The target is a DUF6593 domain-containing protein from Agaricomycetes incertae sedis.

Target sequence: MTTQKLTLTTTSLHNVVIANSSDVIYYEIVTPKWERCITRINKLDPNMREFDLIGELKNEDDKPVAVRIYGGEFRPVEEFLRVREGDADPHGRFKGKDGKEYVWRVKNRQLELVRENTPDGKPVAVFHKHKRYLFVLRMSRLPYIEIESDVLDMLDSLIISFLLMERRRRHGDK

Starting nanobody, numbered sequentially along the chain: DVQLQASGGGSVQAGGSLRLSCVASQNMDNFDLDGWYRQVPGSQRERVALIIFKKKLYAGSVEGRFTISRDNAKNSIYLQMNNLKPEDSAVYYCRALGDDTYWGQGTQVTVSS

The two are predicted to dock like this:
């Protein structure tokens, strides 16, 4: 059993680094002020010491409406992160590299990712929100995602779907 | 709004050293002052060094010569540049991530042969 902890450097989903503390997993998410219609998602290639552009979100009024992965065509977010018709709870589904369906769902007001075929199983990823401690001024815990090692081969899709899902949730969309 | 003030540039001979400083104007609650970039005219701005939590990432061309550091109490990051080469000549910018991407105004580094 192994779990990777990826910490977000800020609470923003528009301009943030998502990284583990001891390894070479780094994602950089940037949405520059002069180009707010595009969020770029870059991943560190530790062998080349360069960031590769792995994904782009097209935004309308800070809401992602289309996604492009690995330089492909922009497609509607709903084609990548699908929503079950009639469901009142925030959710989003995508197909992993293994051909299986994964579902983002809300539990305890936080997102977790589960395999659709094992709904009672342990989540494969859990997002822990920023926490502020009322007893100590300026004391806080940065948000982080705990990710099971057996889904690390689809980490790019996991991060992109997480960004889409958490942004959707913060905007109040289903 | 956050303002970043970069300083410490100048002219030096090859083999010399400079120390760049960048100070953020405001409290860093949801704000990560995390890196140095550089740009020569007509080229894209390139990453020089990042500091992510306690880890430091350097461009290959500067590894072993440059050191990034952070002083959270002073809302500052620094770039110690040793064994400078003419190809290090550029405008150096500090960066912060938060509700926006923030850049310092830049500080010129000029290295003579």
């Amino acid at each position: 059993m192994t779990t990777q902890k990826l910490t977000l450097t800020t609470t923003s989903l528009h301009n943030v680094v998502i990284a583990n503390s001891s390894d070479v997993i780094y994602y950089e998410i940037v949405t520059p002020k002069w180009e707010r219609c595009i969020t770029r998602i870059n991943k560190l290639d530790p062998n080349m010491r360069e960031f590769d552009l792995i994904g782009e979100l097209k935004n309308e009024d800070d809401k992602p409406v289309a996604v492009r992965i690995y330089g492909g065509e922009f497609r509607p977010v709903e084609e990548f992160l699908r929503v079950r018709e009639g469901d009142a709870d925030p959710h989003g589904r995508f197909k992993g590299k293994d051909g299986k369906e994964y579902v983002w769902r809300v539990k305890n007001r936080q997102l977790e990712l589960v395999r659709e075929n094992t709904p009672d199983g342990k989540p494969v990823a859990v997002f822990h929100k920023h926490k502020r401690y009322l007893f100590v001024l300026r004391m806080s815990r940065l948000p982080y995602i705990e990710i099971e090692s057996d889904v690390l081969d689809m980490l790019d899709s996991l991060i992109i779907s997480f960004l889409l899902m958490e942004r959707r949730r913060r905007h109040g969309d289903k | 709004d956050v303002q970043l003030q970069a300083s410490g540039g100048g002219s030096v001979q090859a083999g010399g050293s400079l120390r760049l400083s960048c100070v953020a104007s405001q409290n860093m609650d949801n704000f990560d002052l995390d890196g140095w970039y550089r740009q020569v005219p007509g080229s894209q701005r390139e990453r020089v060094a990042l500091i992510i939590f306690k880890k430091k990432l350097y461009a290959g061309s500067v590894e072993g010569r440059f050191t990034i550091s952070r002083d959270n109490a002073k809302n500052s990051i620094y770039l110690q540049m040793n064994n400078l080469k003419p190809e290090d000549s550029a405008v150096y910018y500090c960066r912060a991530l938060g509700d926006d991407t923030y850049w310092g105004q830049g500080t010129q580094v000029t290295v003579s042969s």

Every structure here is computed, and every effect comes from comparing those predicted complexes rather than from measurement.

Q: What does F31M, in the binder's CDR1, do to the starting design?

A: It is predicted to be neutral. Phenylalanine only grazes target T10, and methionine does the same, so little seems to depend on which is present. Binder L57 picks up a contact with target Y26, to no clear advantage. The starting design remains the incumbent, the best design so far.

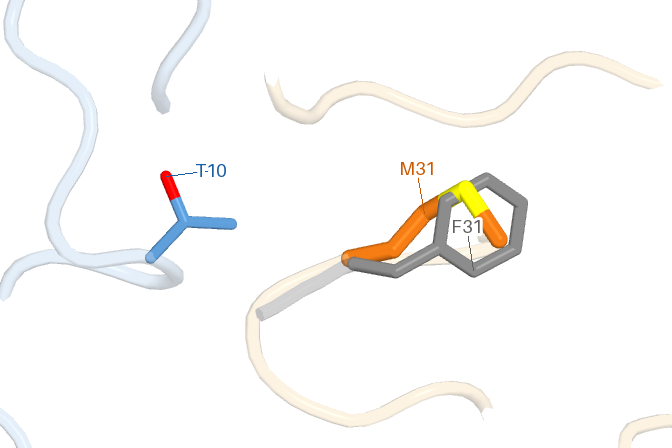
F31M beside target T10, with the old side chain gray, the new one orange and the target blue. In every panel, a dashed line is a polar contact in that particular model; only those that persist from model to model count as bonds in the text.

Q: How does L97S, in CDR3, fare?

A: The predicted loss is large, and the edit is dropped. Binder L97 rests against target strand residues N15 and V16, whereas the mutant cannot be placed reliably on the target. Small, polar serine probably leaves bare a surface that leucine covers.

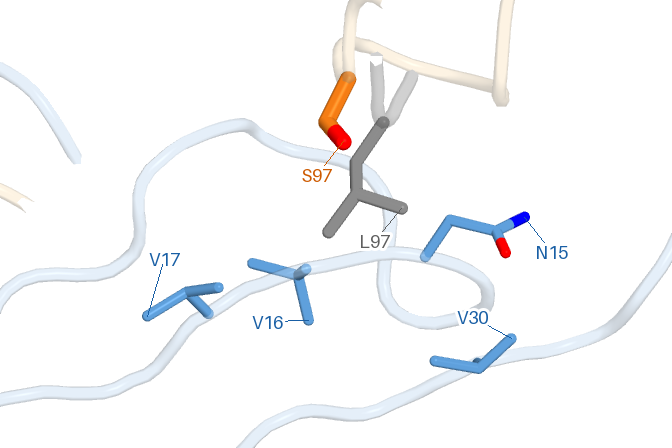
L97S with target N15, V16, V17 and V30.

Q: What follows from the adjacent CDR3 edits G98D/D99E?

A: The modelled interaction gets much weaker. In the incumbent, the G98 backbone hydrogen-bonds to target S12, while D99 just brushes target N15. The mutant has no dependable binding geometry. Replacing glycine may disturb the loop, though this pair cannot show which edit is responsible.

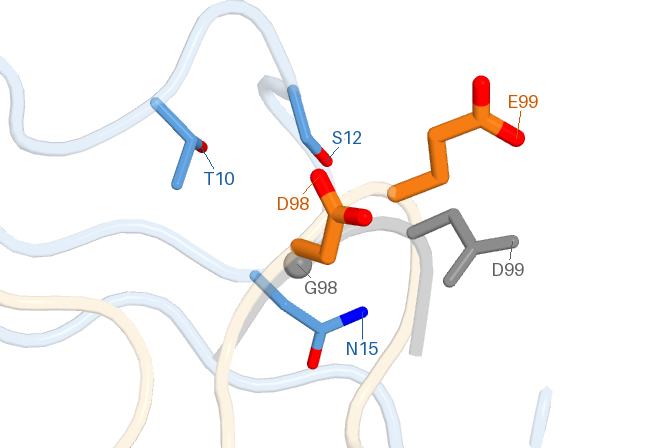
G98D/D99E near target T10, S12 and N15.

Q: What is the effect of K56I, in CDR2?

A: It is predicted to impair binding. Neither side chain makes lasting contact with the target, but the neighbours change. Binder I52, K55 and L57 lose their packing against target V17, S21 and F51, respectively, while binder F53 gains contact with target S21. Branched isoleucine may shift the loop, acting on the interface indirectly.

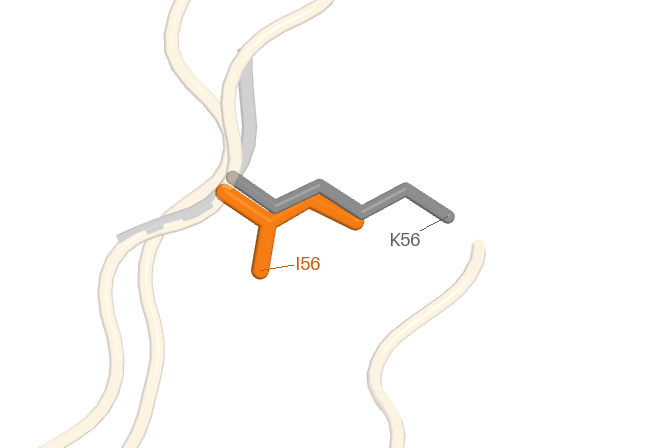
K56I, with no target residue near enough to be drawn.

Q: How does the CDR3 mutant G98N compare with the incumbent?

A: It is expected to reduce affinity sharply. Binder G98 offers a backbone hydrogen bond to target S12, and with asparagine there no trustworthy complex emerges. This single edit shows that position 98 is sensitive by itself. Both replacements fit the idea that the loop needs glycine's small size or backbone freedom.

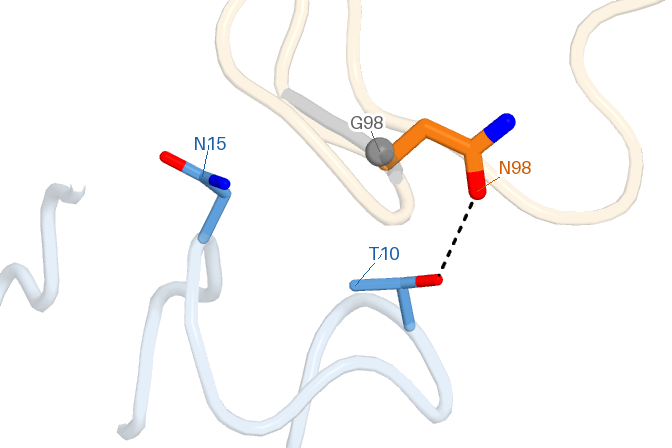
G98N with target T10 and N15.

Q: What happens with R95Y, at the base of CDR3?

A: The edit is predicted to be strongly deleterious. Binder R95 forms a salt bridge with target E28, which uncharged tyrosine cannot reproduce. Losing that charge pair is the likely cause, although the mutant's placement is too uncertain to reveal its contacts.

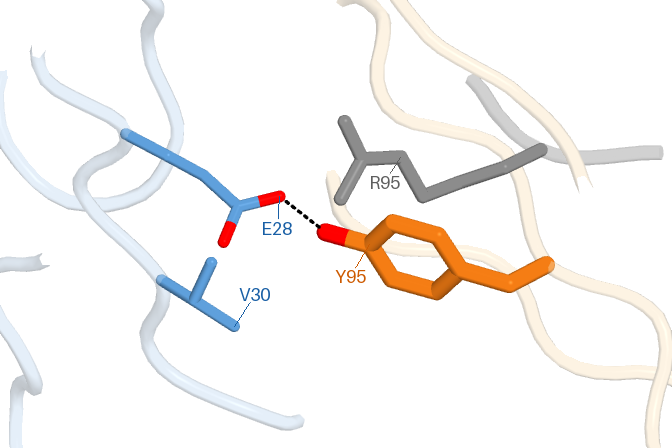
R95Y with target E28 and V30.

Q: What comes of N30Q/L97T, spanning CDR1 and CDR3?

A: A large predicted loss results. Binder N30 hydrogen-bonds to target T11, including its backbone, and binder L97 covers target N15 and V16. The mutant finds no convincing fit. Glutamine may be too long for those bonds, or threonine may cover too little, as suspected for serine, but the effects cannot be separated.

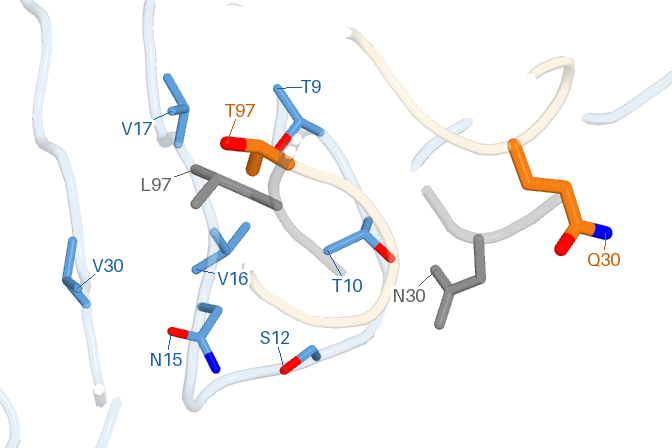
N30Q/L97T among target T9, T10, S12, N15, V16, V17 and V30.

Q: How does D32A, in CDR1, fare?

A: It is predicted to improve binding. Aspartate lies against target T9, whereas alanine only skims target T9 and T10. Packing also lapses between binder N30 and target T11, and between binder K55 and target S21, so the contacts do not explain the gain. Perhaps alanine avoids the cost of partly burying an unpaired charge. The D32A mutant becomes the incumbent.

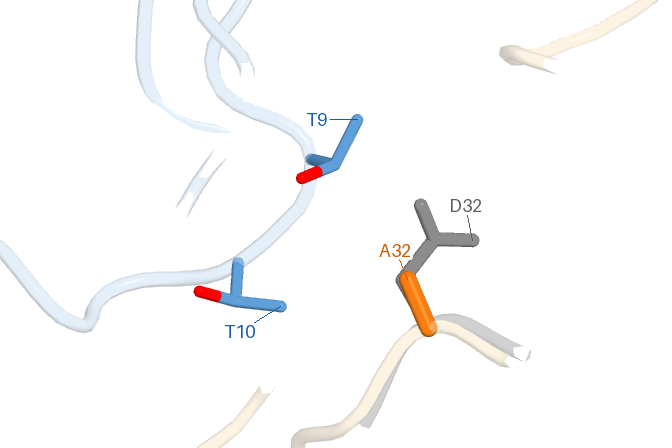
D32A beside target T9 and T10.

Q: What does the CDR2 pair L50F/Y58P do to this incumbent?

A: The modelled interaction gets weaker, and neither edit is kept. Binder position 50 still meets target F51, and position 58 still lightly touches target R49, but binder L57 loses contact with target L44. Either the larger ring or proline's restricted backbone could displace L57.

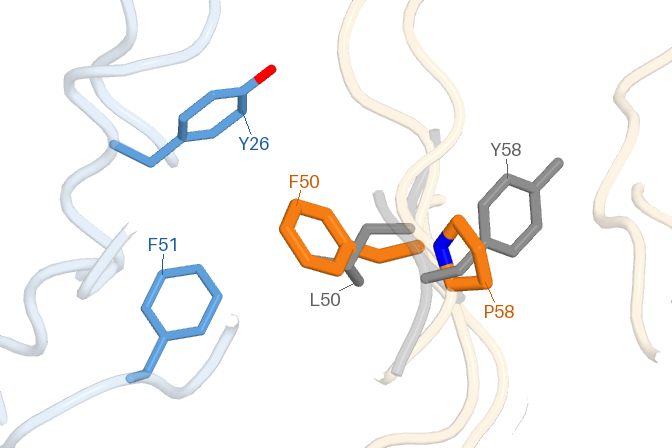
L50F/Y58P with target Y26 and F51.

Q: What is the effect of L97Y, in CDR3?

A: It is predicted to impair binding severely. Leucine's contact with target N15 and V16 gives way to a complex with no reliable arrangement. Tyrosine may be too bulky here. Since small serine also fares badly, the site appears to favor a nonpolar side chain of about leucine's size.

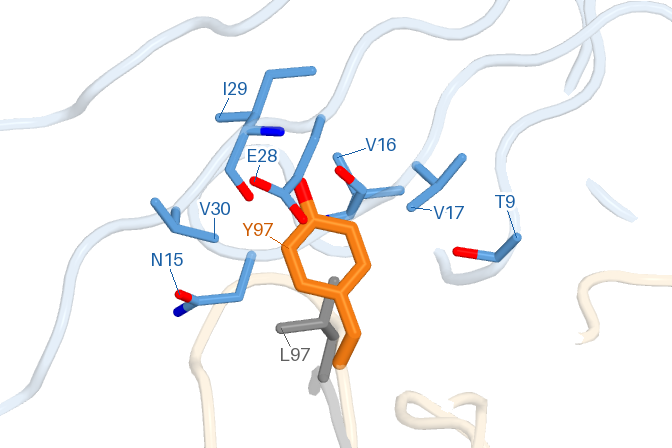
L97Y laid onto the earlier design's pose, near target N15, V16, V17, E28 and V30.

Q: What happens when CDR2 and CDR3 change together in F53L/L97R?

A: Affinity is expected to fall steeply. In the incumbent, F53 lies against target T7, T9 and L142, and L97 against target N15 and V16. Where the mutant would sit is unclear. A long, charged arginine plausibly suits the leucine site poorly, but this mutant alone cannot divide the blame.

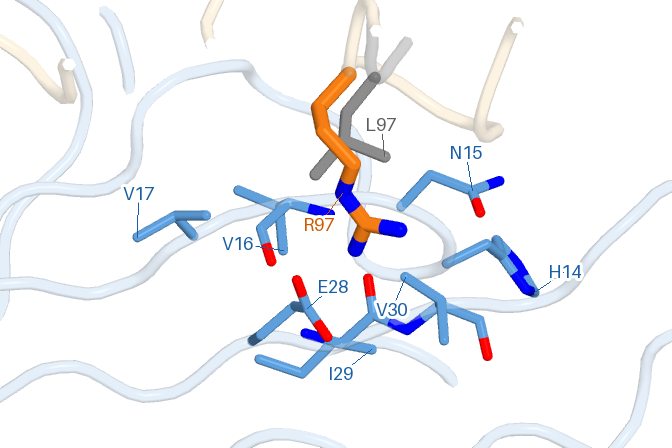
L97R laid onto the earlier design's pose, near target H14, N15, V16, V17, E28 and V30.

Q: How does T101S, in CDR3, compare with the incumbent?

A: The modelled interaction is about as strong as before. Threonine hydrogen-bonds to target N15, while serine only brushes target N15, V30 and P32. The backbone of binder D99 now bonds to N15 instead, and binder D100 trades a hydrogen bond to the target K33 backbone for a salt bridge with target R36. These exchanges seem to cancel, and the incumbent stays.

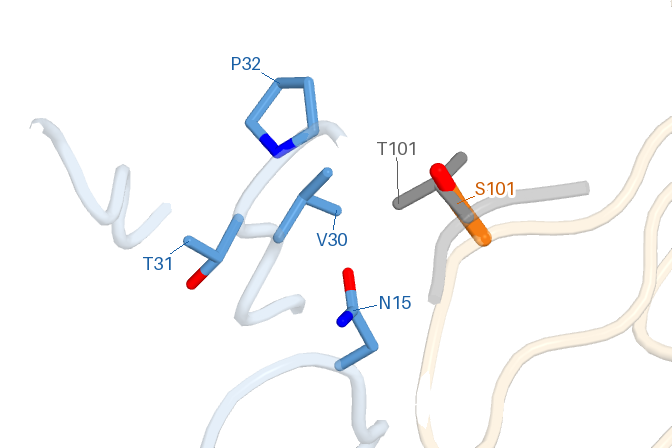
T101S with target N15, V30, T31 and P32.

Q: What follows from F53E/L57K, both in CDR2?

A: The pair is predicted to be highly deleterious. Binder F53 covers target T7, T9 and L142, and binder L57 nestles against target L44 and F51. With both replaced, no credible docking remains. Putting charges on these packing surfaces is probably costly, though neither edit is tested alone.

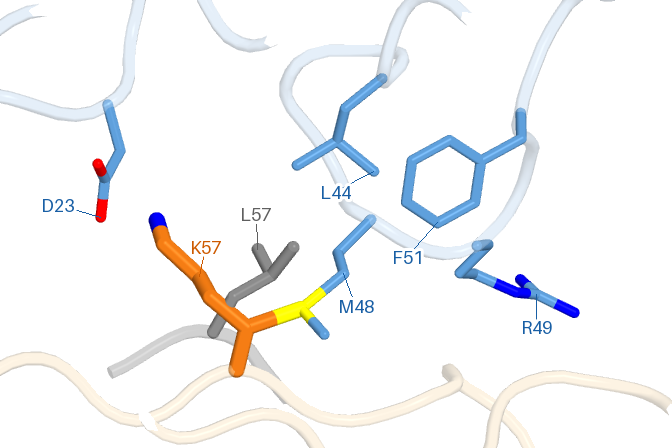
L57K with target D23, L44, M48, R49 and F51.

Q: What comes of K54D/T101E, in CDR2 and CDR3?

A: There is a predicted gain. Binder position 54 has no stable target contact as either lysine or aspartate. At binder position 101, a hydrogen bond to target N15 is replaced by packing against target V30. Binder D99 gains a backbone bond to target N15, and binder D100 swaps its bond to the target K33 backbone for a salt bridge with target R36.

The neutral T101S mutant shows the same D99 and D100 changes, so these alone are unlikely to explain the result. The V30 contact or the more negative charge may help, but neither edit can be credited separately. Both join D32A in the new incumbent.

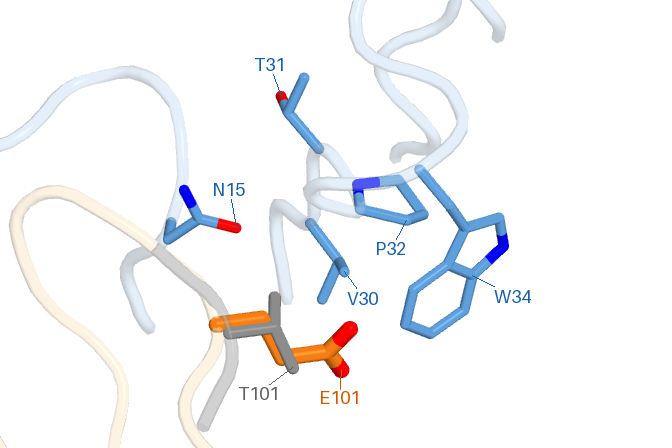
T101E with target N15, V30, T31, P32 and W34.

Q: How does the CDR3 pair R95K/L97V fare?

A: It is expected to reduce affinity greatly. The incumbent pairs R95 with target E28 and sets L97 against target N15 and V16, while the mutant has no well-defined position on the target. Lysine keeps the charge and valine stays nonpolar, yet both are shorter than what they replace. Reach or shape therefore seems to matter at one or both sites.

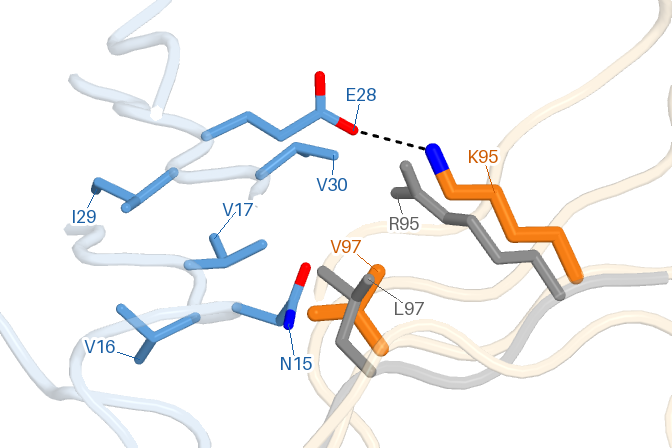
R95K/L97V among target N15, V16, V17, E28, I29 and V30.

Q: What does F53L, in CDR2, do by itself?

A: Predicted binding is essentially unchanged, so the incumbent stands. Leucine keeps the contacts with target T7 and T9 and meets target A19 in place of L142. Binder N30 adds packing against target T11 and a hydrogen bond to the target S12 backbone. An aromatic ring appears unnecessary at 53, which points to L97R as the main problem in F53L/L97R, although that mutant has a different background.

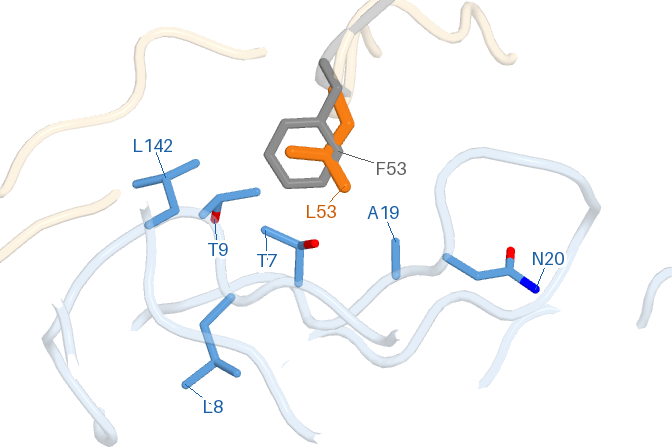
F53L with target T7, L8, T9, A19, N20 and L142.

The best design overall carries D32A/K54D/T101E. It shows a large predicted gain over the start, and its interface is modelled with confidence.

Final sequence: DVQLQASGGGSVQAGGSLRLSCVASQNMDNFALDGWYRQVPGSQRERVALIIFDKKLYAGSVEGRFTISRDNAKNSIYLQMNNLKPEDSAVYYCRALGDDEYWGQGTQVTVSS

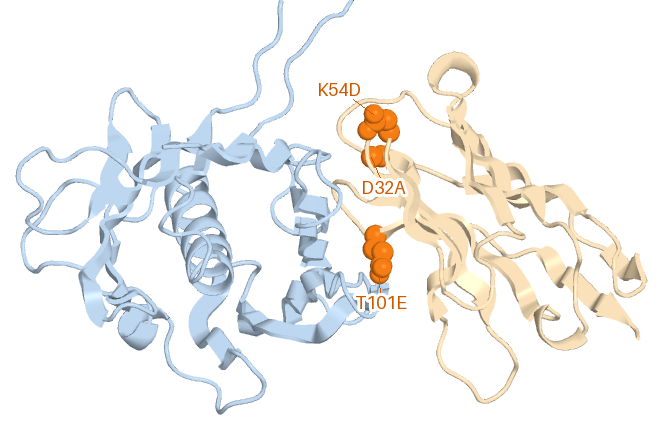
The whole final complex, with the target pale blue, the binder pale orange and the D32A/K54D/T101E side chains as orange spheres.

Against this target, the predictions favor a binder that keeps R95, L97 and G98 in CDR3. Arginine pairs with target E28, leucine fits against target N15 and V16, and glycine's backbone bonds to target S12. Single edits at each bring large predicted losses, so avoid removing the charge at 95, making 97 much smaller, larger or more polar, or adding a side chain at 98.

In CDR2, the predictions favor nonpolar side chains: L50 and L57 against target F51, with L57 also reaching target L44, I52 against target V17 and Y26, and phenylalanine or leucine at 53 over target T7 and T9. Charging 53 and 57 together is disfavored, as are K56I and L50F/Y58P, which loosen nearby packing. Around these sites, the modelled interface keeps binder N30 bonded to target T11, and framework R47 and E63 paired with target E28 and R49, though none of these is tested alone.

The predicted gains come from positions with light contact or none. They favor alanine over aspartate at binder position 32, and aspartate at 54 together with glutamate at 101, while the central CDR3 residues stay as they are.